Nanobody mutations at the surface of a KOW domain

An arginine on one strand of the target stands out at this site, because framework and CDR residues of the starting nanobody gather around it. The target is a KOW domain-containing protein from Syntrophomonadaceae, possibly just one domain of it. All structures and outcomes here come from computation, not measurement.

Target sequence: MDLGDLVVVSKSGHPFNGLSGKIVGRRGNYTPDDPIFLVFIKNRARSFLIPQSMLRLMEPSEIEVTKNIADWPF

Starting nanobody: EVQLLESGGGLVQPGGSLRLSCAASGRTLSIFDMAWFRQAPGKERELVSEIFRDGDALYADSVKGRFTISRDNSKNTLYLQMNSLKPEDTAVYYCNAGKNGFFDIVDYWGQGTLVTVSS

In silico complex, binder last:
Amino acid sequence: MDLGDLVVVSKSGHPFNGLSGKIVGRRGNYTPDDPIFLVFIKNRARSFLIPQSMLRLMEPSEIEVTKNIADWPF
Amino acid sequence: EVQLLESGGGLVQPGGSLRLSCAASGRTLSIFDMAWFRQAPGKERELVSEIFRDGDALYADSVKGRFTISRDNSKNTLYLQMNSLKPEDTAVYYCNAGKNGFFDIVDYWGQGTLVTVSS
Repeated sequence: MDLGDLVVVSKSGHPFNGLSGKIVGRRGNYTPDDPIFLVFIKNRARSFLIPQSMLRLMEPSEIEVTKNIADWPF
Repeated sequence: EVQLLESGGGLVQPGGSLRLSCAASGRTLSIFDMAWFRQAPGKERELVSEIFRDGDALYADSVKGRFTISRDNSKNTLYLQMNSLKPEDTAVYYCNAGKNGFFDIVDYWGQGTLVTVSS
């Protein structure tokens, strides 16, 4: 996962589970192999710290729908 | 727990400048990630800029190079310096303070201050 990647929060119990986001930064690690990303969450119009282990990359079909629905400020 | 009050809005000509303030009470701003939002008539509220507790800032593409977000923790106040204003910047501007935990997410909103950019 890299800066600018489109992602979905994928963690049962997370308040943003299933919401779409974009990676806009990185802030350390949750565990040695689990980097923490700064993720702009579309639904909240704000950036949040979310570990990589709680994210998945969007599939191409999801990216197409996301581009058609709303503007991204970044 | 925290109250936010925006000020500094008004009527300004295109190309002009304004400085918005967001005074906080109840809690120190140093524990929050802060943001400015705006909402034009008939449009959804949109992010203008964020400033994080470590001092890093993000700007919407529409305002990059023209707007500057800053905070003064000694005055417990968030600022938005708006330069080279355009009619498209006309909106109610809102201050937002948020805690960015992994599973614990809380935020607070101000009441808004109106900015009108018109000749």

Numbering is sequential along each chain, with no antibody scheme. The arginine is target Arg46. Binder Glu50 forms a salt bridge with it and hydrogen bonds to target Ser47, while binder Asp33, Ala35, Phe37 and Asn96 also meet the arginine. CDR3 adds nonpolar contacts through Phe102, Phe103 and Ile105. Each step mutates the parent, meaning the best design so far.

Step 1 is M34E/E50Y, and predicted affinity decreases sharply. Binder Met34 only grazes target Arg46, but replacing Glu50 removes the arginine's charged partner. The variant cannot be placed reliably, so the lost salt bridge is a plausible cause rather than a demonstrated one.

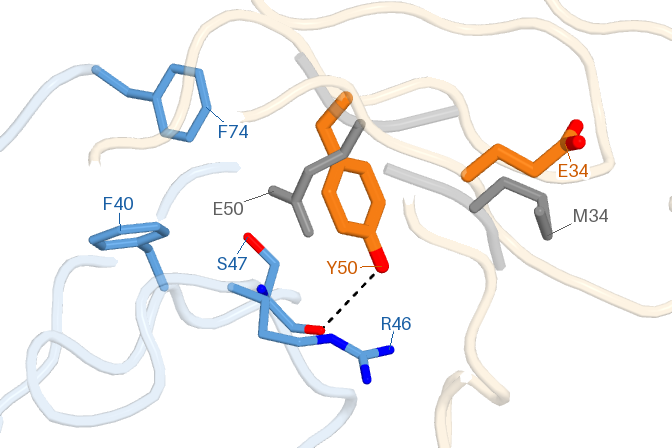
E50Y and M34E beside target Phe40, Arg46, Ser47 and Phe74, with old side chains gray, new ones orange and target residues blue. Each close-up shows one of several predicted models, with close polar atoms joined by dashes; some don't hold up in repeat predictions, and the text doesn't count them.

Step 2, D33N/A35F/I105V, comes out far behind in the prediction. Binder Asp33 hydrogen bonds through its backbone to target Arg46, and Ala35 lies against that arginine, where a phenyl ring may not fit. Valine also shortens the side chain covering target Pro15, Phe16 and Phe48. No dependable pose is available to test either idea.

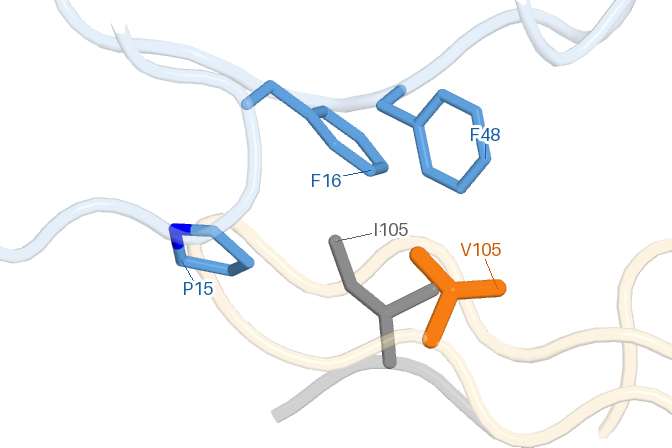
I105V laid onto the parent's pose, near target Pro15, Phe16 and Phe48.

In step 3, L58V/F102L, computed binding goes down. Binder Leu58 rests on target Val24 and Phe74, and binder Phe102 on target Tyr30, Ile36, Leu49 and Pro51. Both replacements stay nonpolar but are smaller, so they may cover these patches less well, though their placement is uncertain.

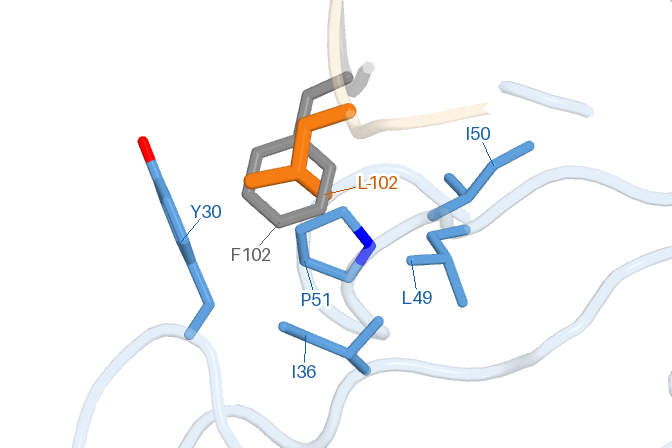
F102L among target Tyr30, Ile36, Leu49, Ile50 and Pro51.

Step 4 brings F52V/F103M, and the predicted effect is negative. Binder Val52 keeps target Leu38 but no longer reaches Ser47. Binder Met103 retains target His14 and Met54 while trading Pro15 for Gly13. Losing the broad surface of either ring could account for the result.

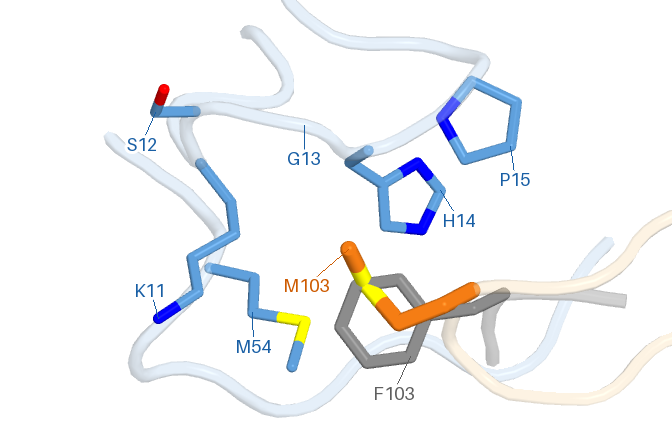
F103M with target Gly13, His14, Pro15 and Met54.

Step 5, E50D/F103L, is far inferior by the score and yields no trustworthy pose. Aspartate keeps the charge but is one carbon shorter, perhaps too short to engage target Arg46 and Ser47 together. Leucine simultaneously replaces the ring lying on target His14, Pro15 and Met54, so the cause is not isolated.

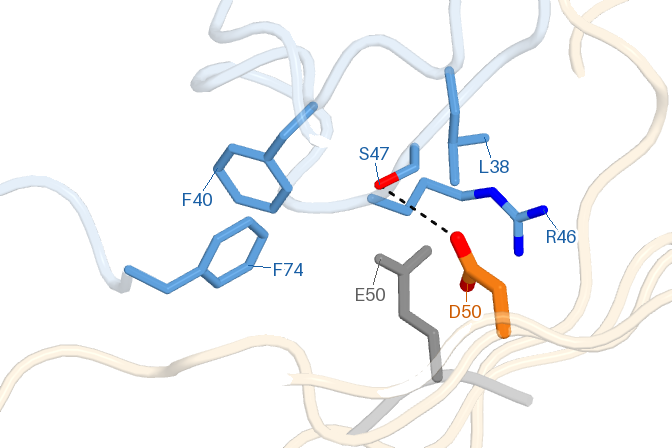
E50D with target Leu38, Phe40, Arg46, Ser47 and Phe74.

Step 6 is G98L/N100Q, and predicted affinity increases. Where binder Gly98 hardly reaches target Arg46, leucine lies against both Arg46 and Phe48. Binder Gln100 keeps target Phe48, adds Leu49, and moves its hydrogen bond from the backbone of Ser47 to that of Leu49. Fuller coverage of this strand seems to outweigh some lost Arg46 contacts at binder positions 33, 35 and 50. Both mutations enter the parent.

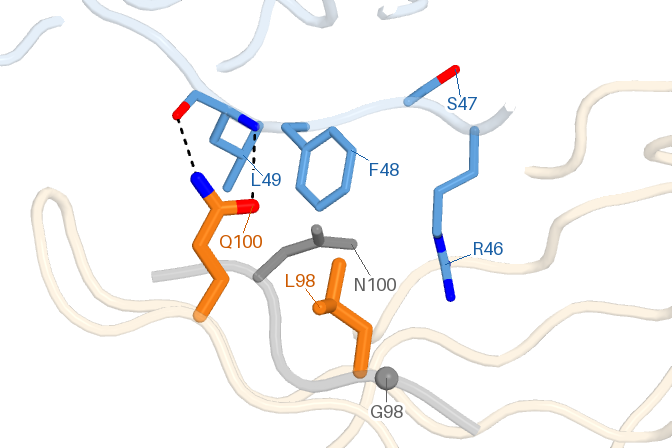
N100Q and G98L along target Arg46, Ser47, Phe48 and Leu49.

Step 7, D33E/Y59W, comes out behind in the prediction. Both binder positions only skim the target before and after, 33 near Arg46 and 59 near Pro73 and Phe74. The contacts do not explain the drop.

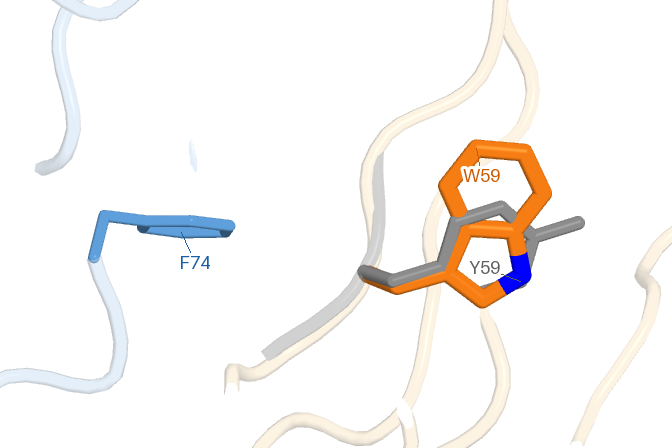
Y59W beside target Phe74.

With L98I/F103I in step 8, predicted affinity decreases. Binder Ile98 meets target Arg46 and Phe48 just as leucine does, but Ile103 touches only target Pro15, giving up Lys11, Gly13, His14 and Met54. Binder Gln100 also loses its packing against target Leu49, although several Arg46 contacts return. The two beta-branched residues may seat CDR3 less well.

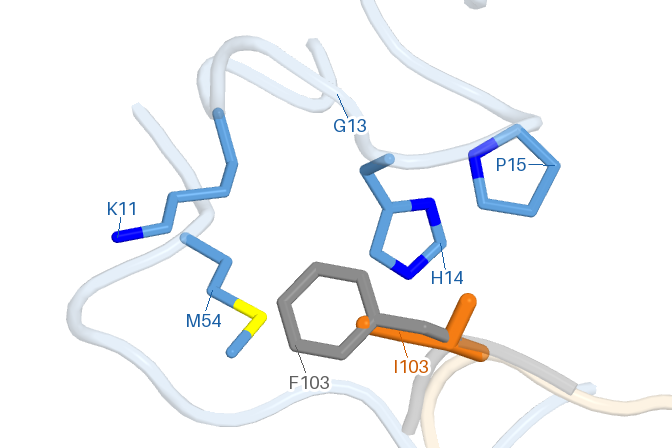
F103I with target Lys11, Gly13, His14, Pro15 and Met54.

Step 9, L29I/F52W/F103Y, is superior by the score. Binder Trp52 spans target Val24 and Leu38, where the parent's phenylalanine meets only Leu38. Binder Tyr103 keeps target His14 and Met54, position 29 has no stable contact, and binder Asp33, Ala35 and Glu50 recover their lost contacts with target Arg46. The larger ring on a nonpolar patch is an appealing explanation, but it is not tested alone. All three mutations carry forward.

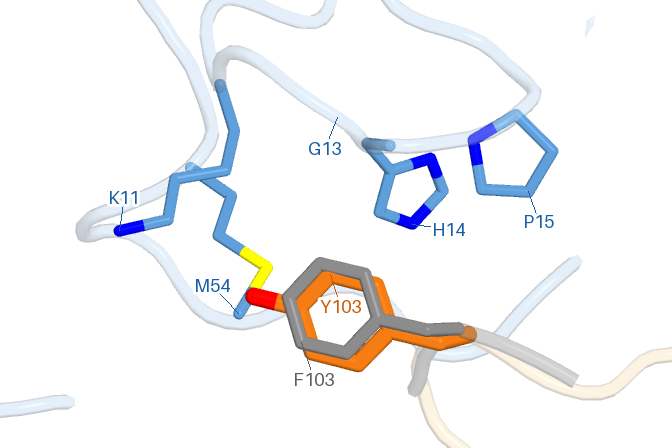
F103Y near target Lys11, Gly13, His14, Pro15 and Met54.

For step 10, D33V/F102R, the predicted effect is strongly negative. Arginine puts a charge where binder Phe102 sits among target Tyr30, Ile36, Leu49 and Pro51, probably a poor match. Valine might also disturb the backbone hydrogen bond from binder position 33 to target Arg46. The modelled complex is too uncertain to say.

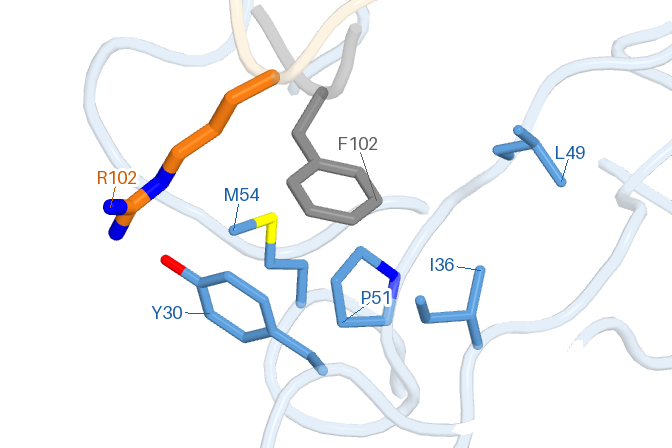
F102R overlaid on the parent's pose, with target Tyr30, Ile36, Leu49, Pro51 and Met54.

Step 11 is E50T/G101R/F102Y, and computed binding goes down steeply. Threonine cannot form the salt bridge to target Arg46. Binder Gly101 has no lasting contact but may help the loop turn, and tyrosine brings a hydroxyl to a largely nonpolar patch. Without a reliable pose, all three remain suspects.

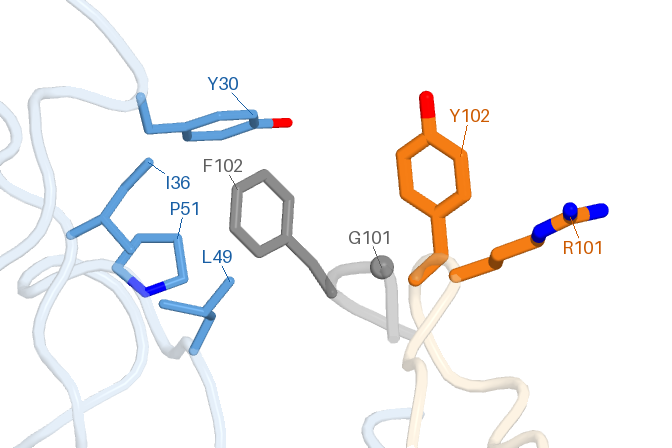
F102Y and G101R laid onto the parent's pose, near target Tyr30, Ile36, Leu49 and Pro51.

Step 12, L58F/Y103W/I105R, is markedly inferior by the score. Binder Phe58 keeps target Phe74 but swaps Val24 for Leu38, and binder Trp103 adds target Lys11. Binder Arg105 touches target Phe16 and Phe48, as isoleucine does. Little contact is lost, so the cost may lie in a charge against nonpolar surface or in crowding by the larger rings.

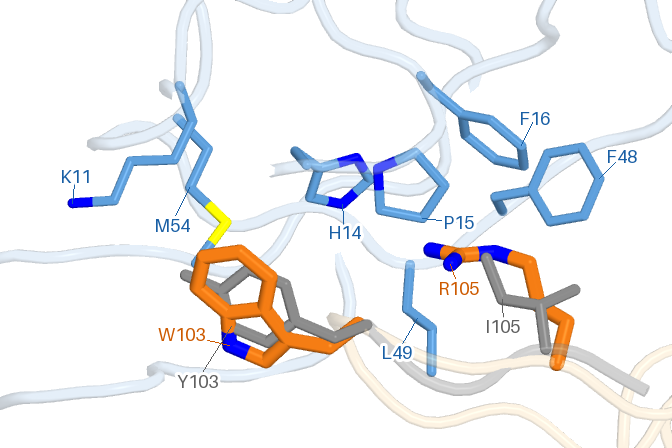
Y103W and I105R with target Lys11, His14, Phe16, Phe48 and Met54.

Step 13, R53I/Y103S, comes out ahead in the prediction. Binder Arg53 only brushes target Leu49, whereas Ile53 lies against target Arg27, whose salt bridging shifts from binder Asp54 and Asp56 to Asp33. Removing a positive charge near that arginine may help. Binder Ser103 gives up target His14 and Met54. Binder Phe102 picks up Met54 while losing its hydrogen bond to His14, and binder Gln100 now bonds to the backbone of target Ser47 as well as Leu49. A ring at 103 appears dispensable in this setting, and both mutations join the parent.

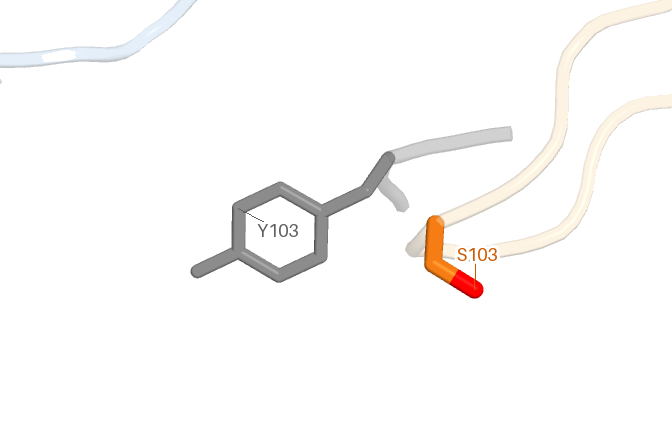
Y103S with the earlier binder laid onto the variant's pose and no target residue close enough to draw.

In step 14, I53E/Q100L, predicted affinity decreases greatly. A leucine side chain cannot make the hydrogen bonds that binder Gln100 offers the backbone of target Ser47 and Leu49. Glutamate might seem a natural partner for target Arg27, but it replaces a nonpolar contact, and no credible pose shows such a pairing.

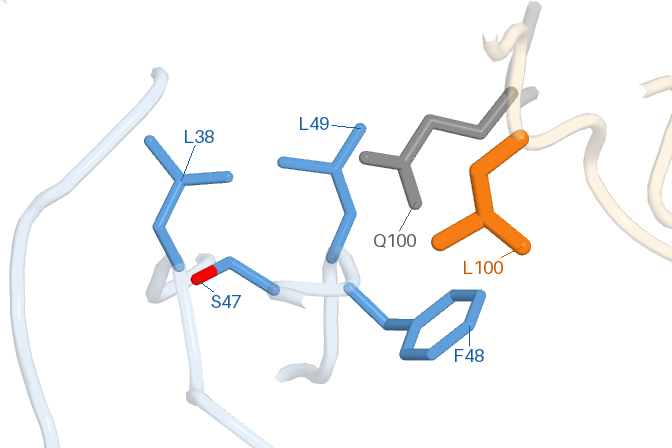
Q100L overlaid on the parent's pose, with target Leu38, Ser47, Phe48 and Leu49.

Step 15, W52F/I53R/Q100D, has a large negative predicted effect. Binder Phe52 exchanges target Val24 for Ser47, and binder Arg53 leaves target Arg27. Binder Asp100 retains the backbone bond to target Leu49 but loses the one to Ser47, along with the packing against Phe48 and Leu49. Contacts gained by binder Asp54 and Phe102 apparently do not compensate.

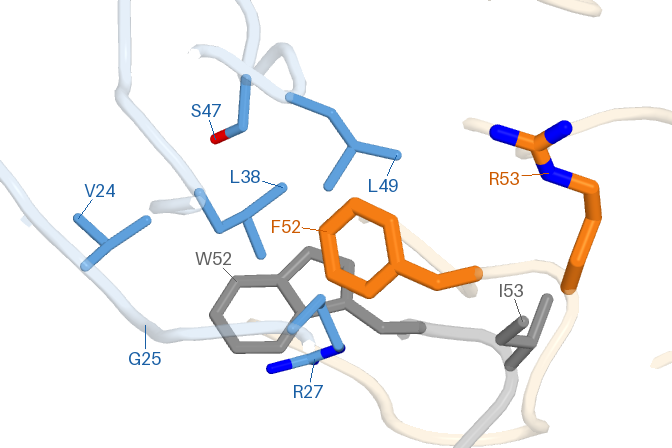
W52F and I53R with target Val24, Arg27, Leu38, Ser47 and Leu49.

Step 16 is L58E/L98M, which falls far behind in the prediction and has no well-defined pose. Glutamate puts a charge where binder Leu58 meets target Val24 and Phe74, a likely penalty. Flexible methionine may also fit target Arg46 and Phe48 less snugly than leucine.

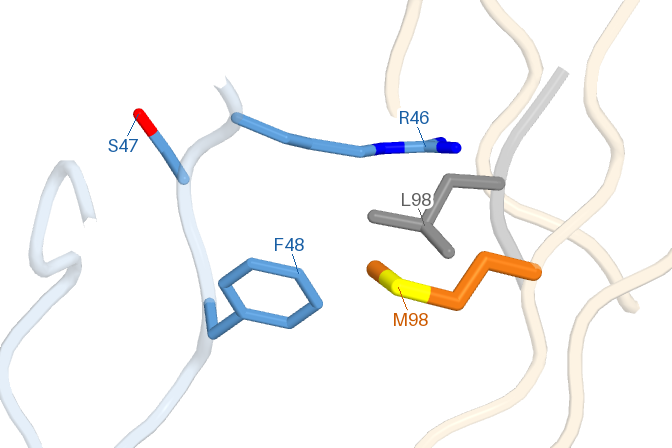
L98M beside target Arg46, Ser47 and Phe48.

With L58R/I105P in step 17, computed binding goes down heavily. Binder Arg58 holds target Phe74 but loses Val24. Binder Pro105 touches target Phe16 as well as Phe48, though proline may constrain the loop. Amid other shifts, binder Asp33 loses its salt bridge to target Arg27 and binder Glu50 its bond to the target Ser47 backbone, suggesting a wider disturbance.

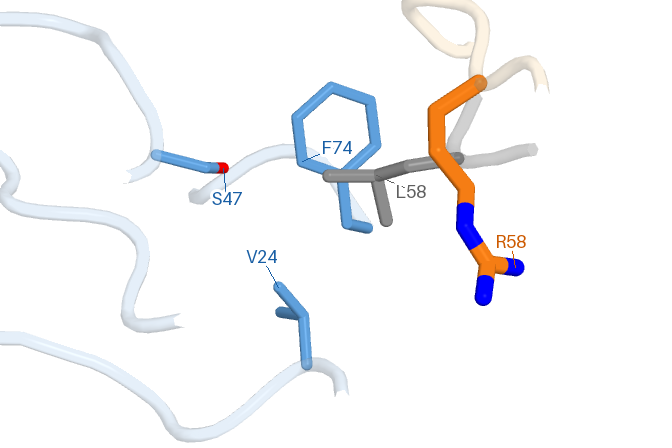
L58R near target Val24, Ser47 and Phe74.

Step 18, Y59W/I105R, is far inferior by the score. Binder Tyr59 scarcely meets target Phe74, while binder Ile105 rests on target Phe48. A charge there may be unwelcome, consistent with step 12, but Y59W also appears in step 7, and this variant's placement is unresolved.

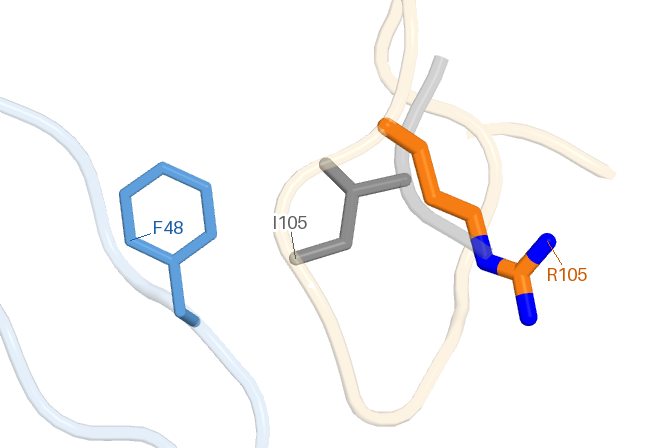
I105R laid onto the parent's pose beside target Phe48.

Step 19 brings D33E/E50V, and predicted affinity decreases sharply. Valine can supply neither the salt bridge to target Arg46 nor the side-chain hydrogen bonds to Ser47. Lengthening binder Asp33 could also upset its pairing with target Arg27. Both readings rest on the parent, since the variant has no reliable pose.

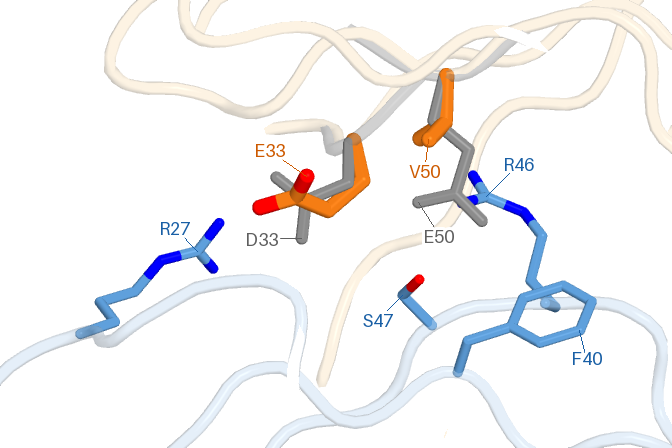
E50V and D33E overlaid on the parent's pose, with target Arg27, Phe40, Arg46 and Ser47.

The best design overall comes from step 13. It differs from the start by L29I/F52W/R53I/G98L/N100Q/F103S, comes out far ahead of it in the prediction, and has a confidently modelled interface.

Final nanobody: EVQLLESGGGLVQPGGSLRLSCAASGRTISIFDMAWFRQAPGKERELVSEIWIDGDALYADSVKGRFTISRDNSKNTLYLQMNSLKPEDTAVYYCNALKQGFSDIVDYWGQGTLVTVSS

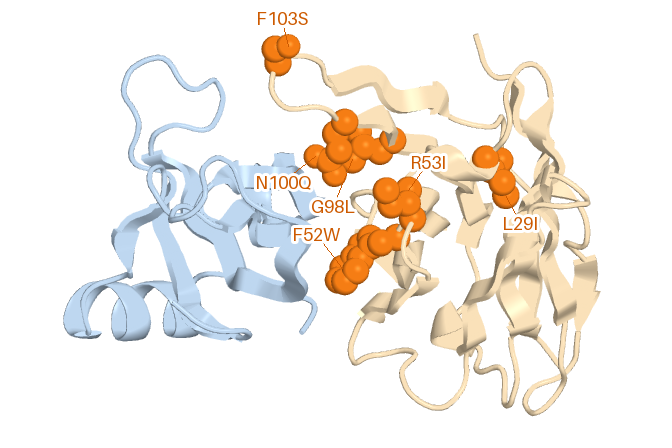
The whole final complex, with the target pale blue, the binder pale orange and side chains that differ from the start as orange spheres.

The predictions favor a binder that covers the target strand from Arg46 to Leu49. On the binder, that means glutamate at 50 for charge and reach, a small residue at 35, Phe37 and Asn96 beside the arginine, leucine at 98, and glutamine at 100 to hydrogen bond to the strand's backbone. Around this center they favor nonpolar binder residues: Trp52 on target Val24 and Leu38, Leu58 on target Val24 and Phe74, Phe102 on target Tyr30, Pro51 and Met54, and Ile105 on target Phe48. Binder Ile53 and Asp33 suit target Arg27, and alongside them position 103 can be small.

The predictions argue against replacing binder Glu50, even with aspartate, putting charges at 58, 102 or 105, shrinking 52, or removing the amide at 100. Every step combines mutations, so these preferences are inferred from patterns across variants, and none is established for a single residue alone.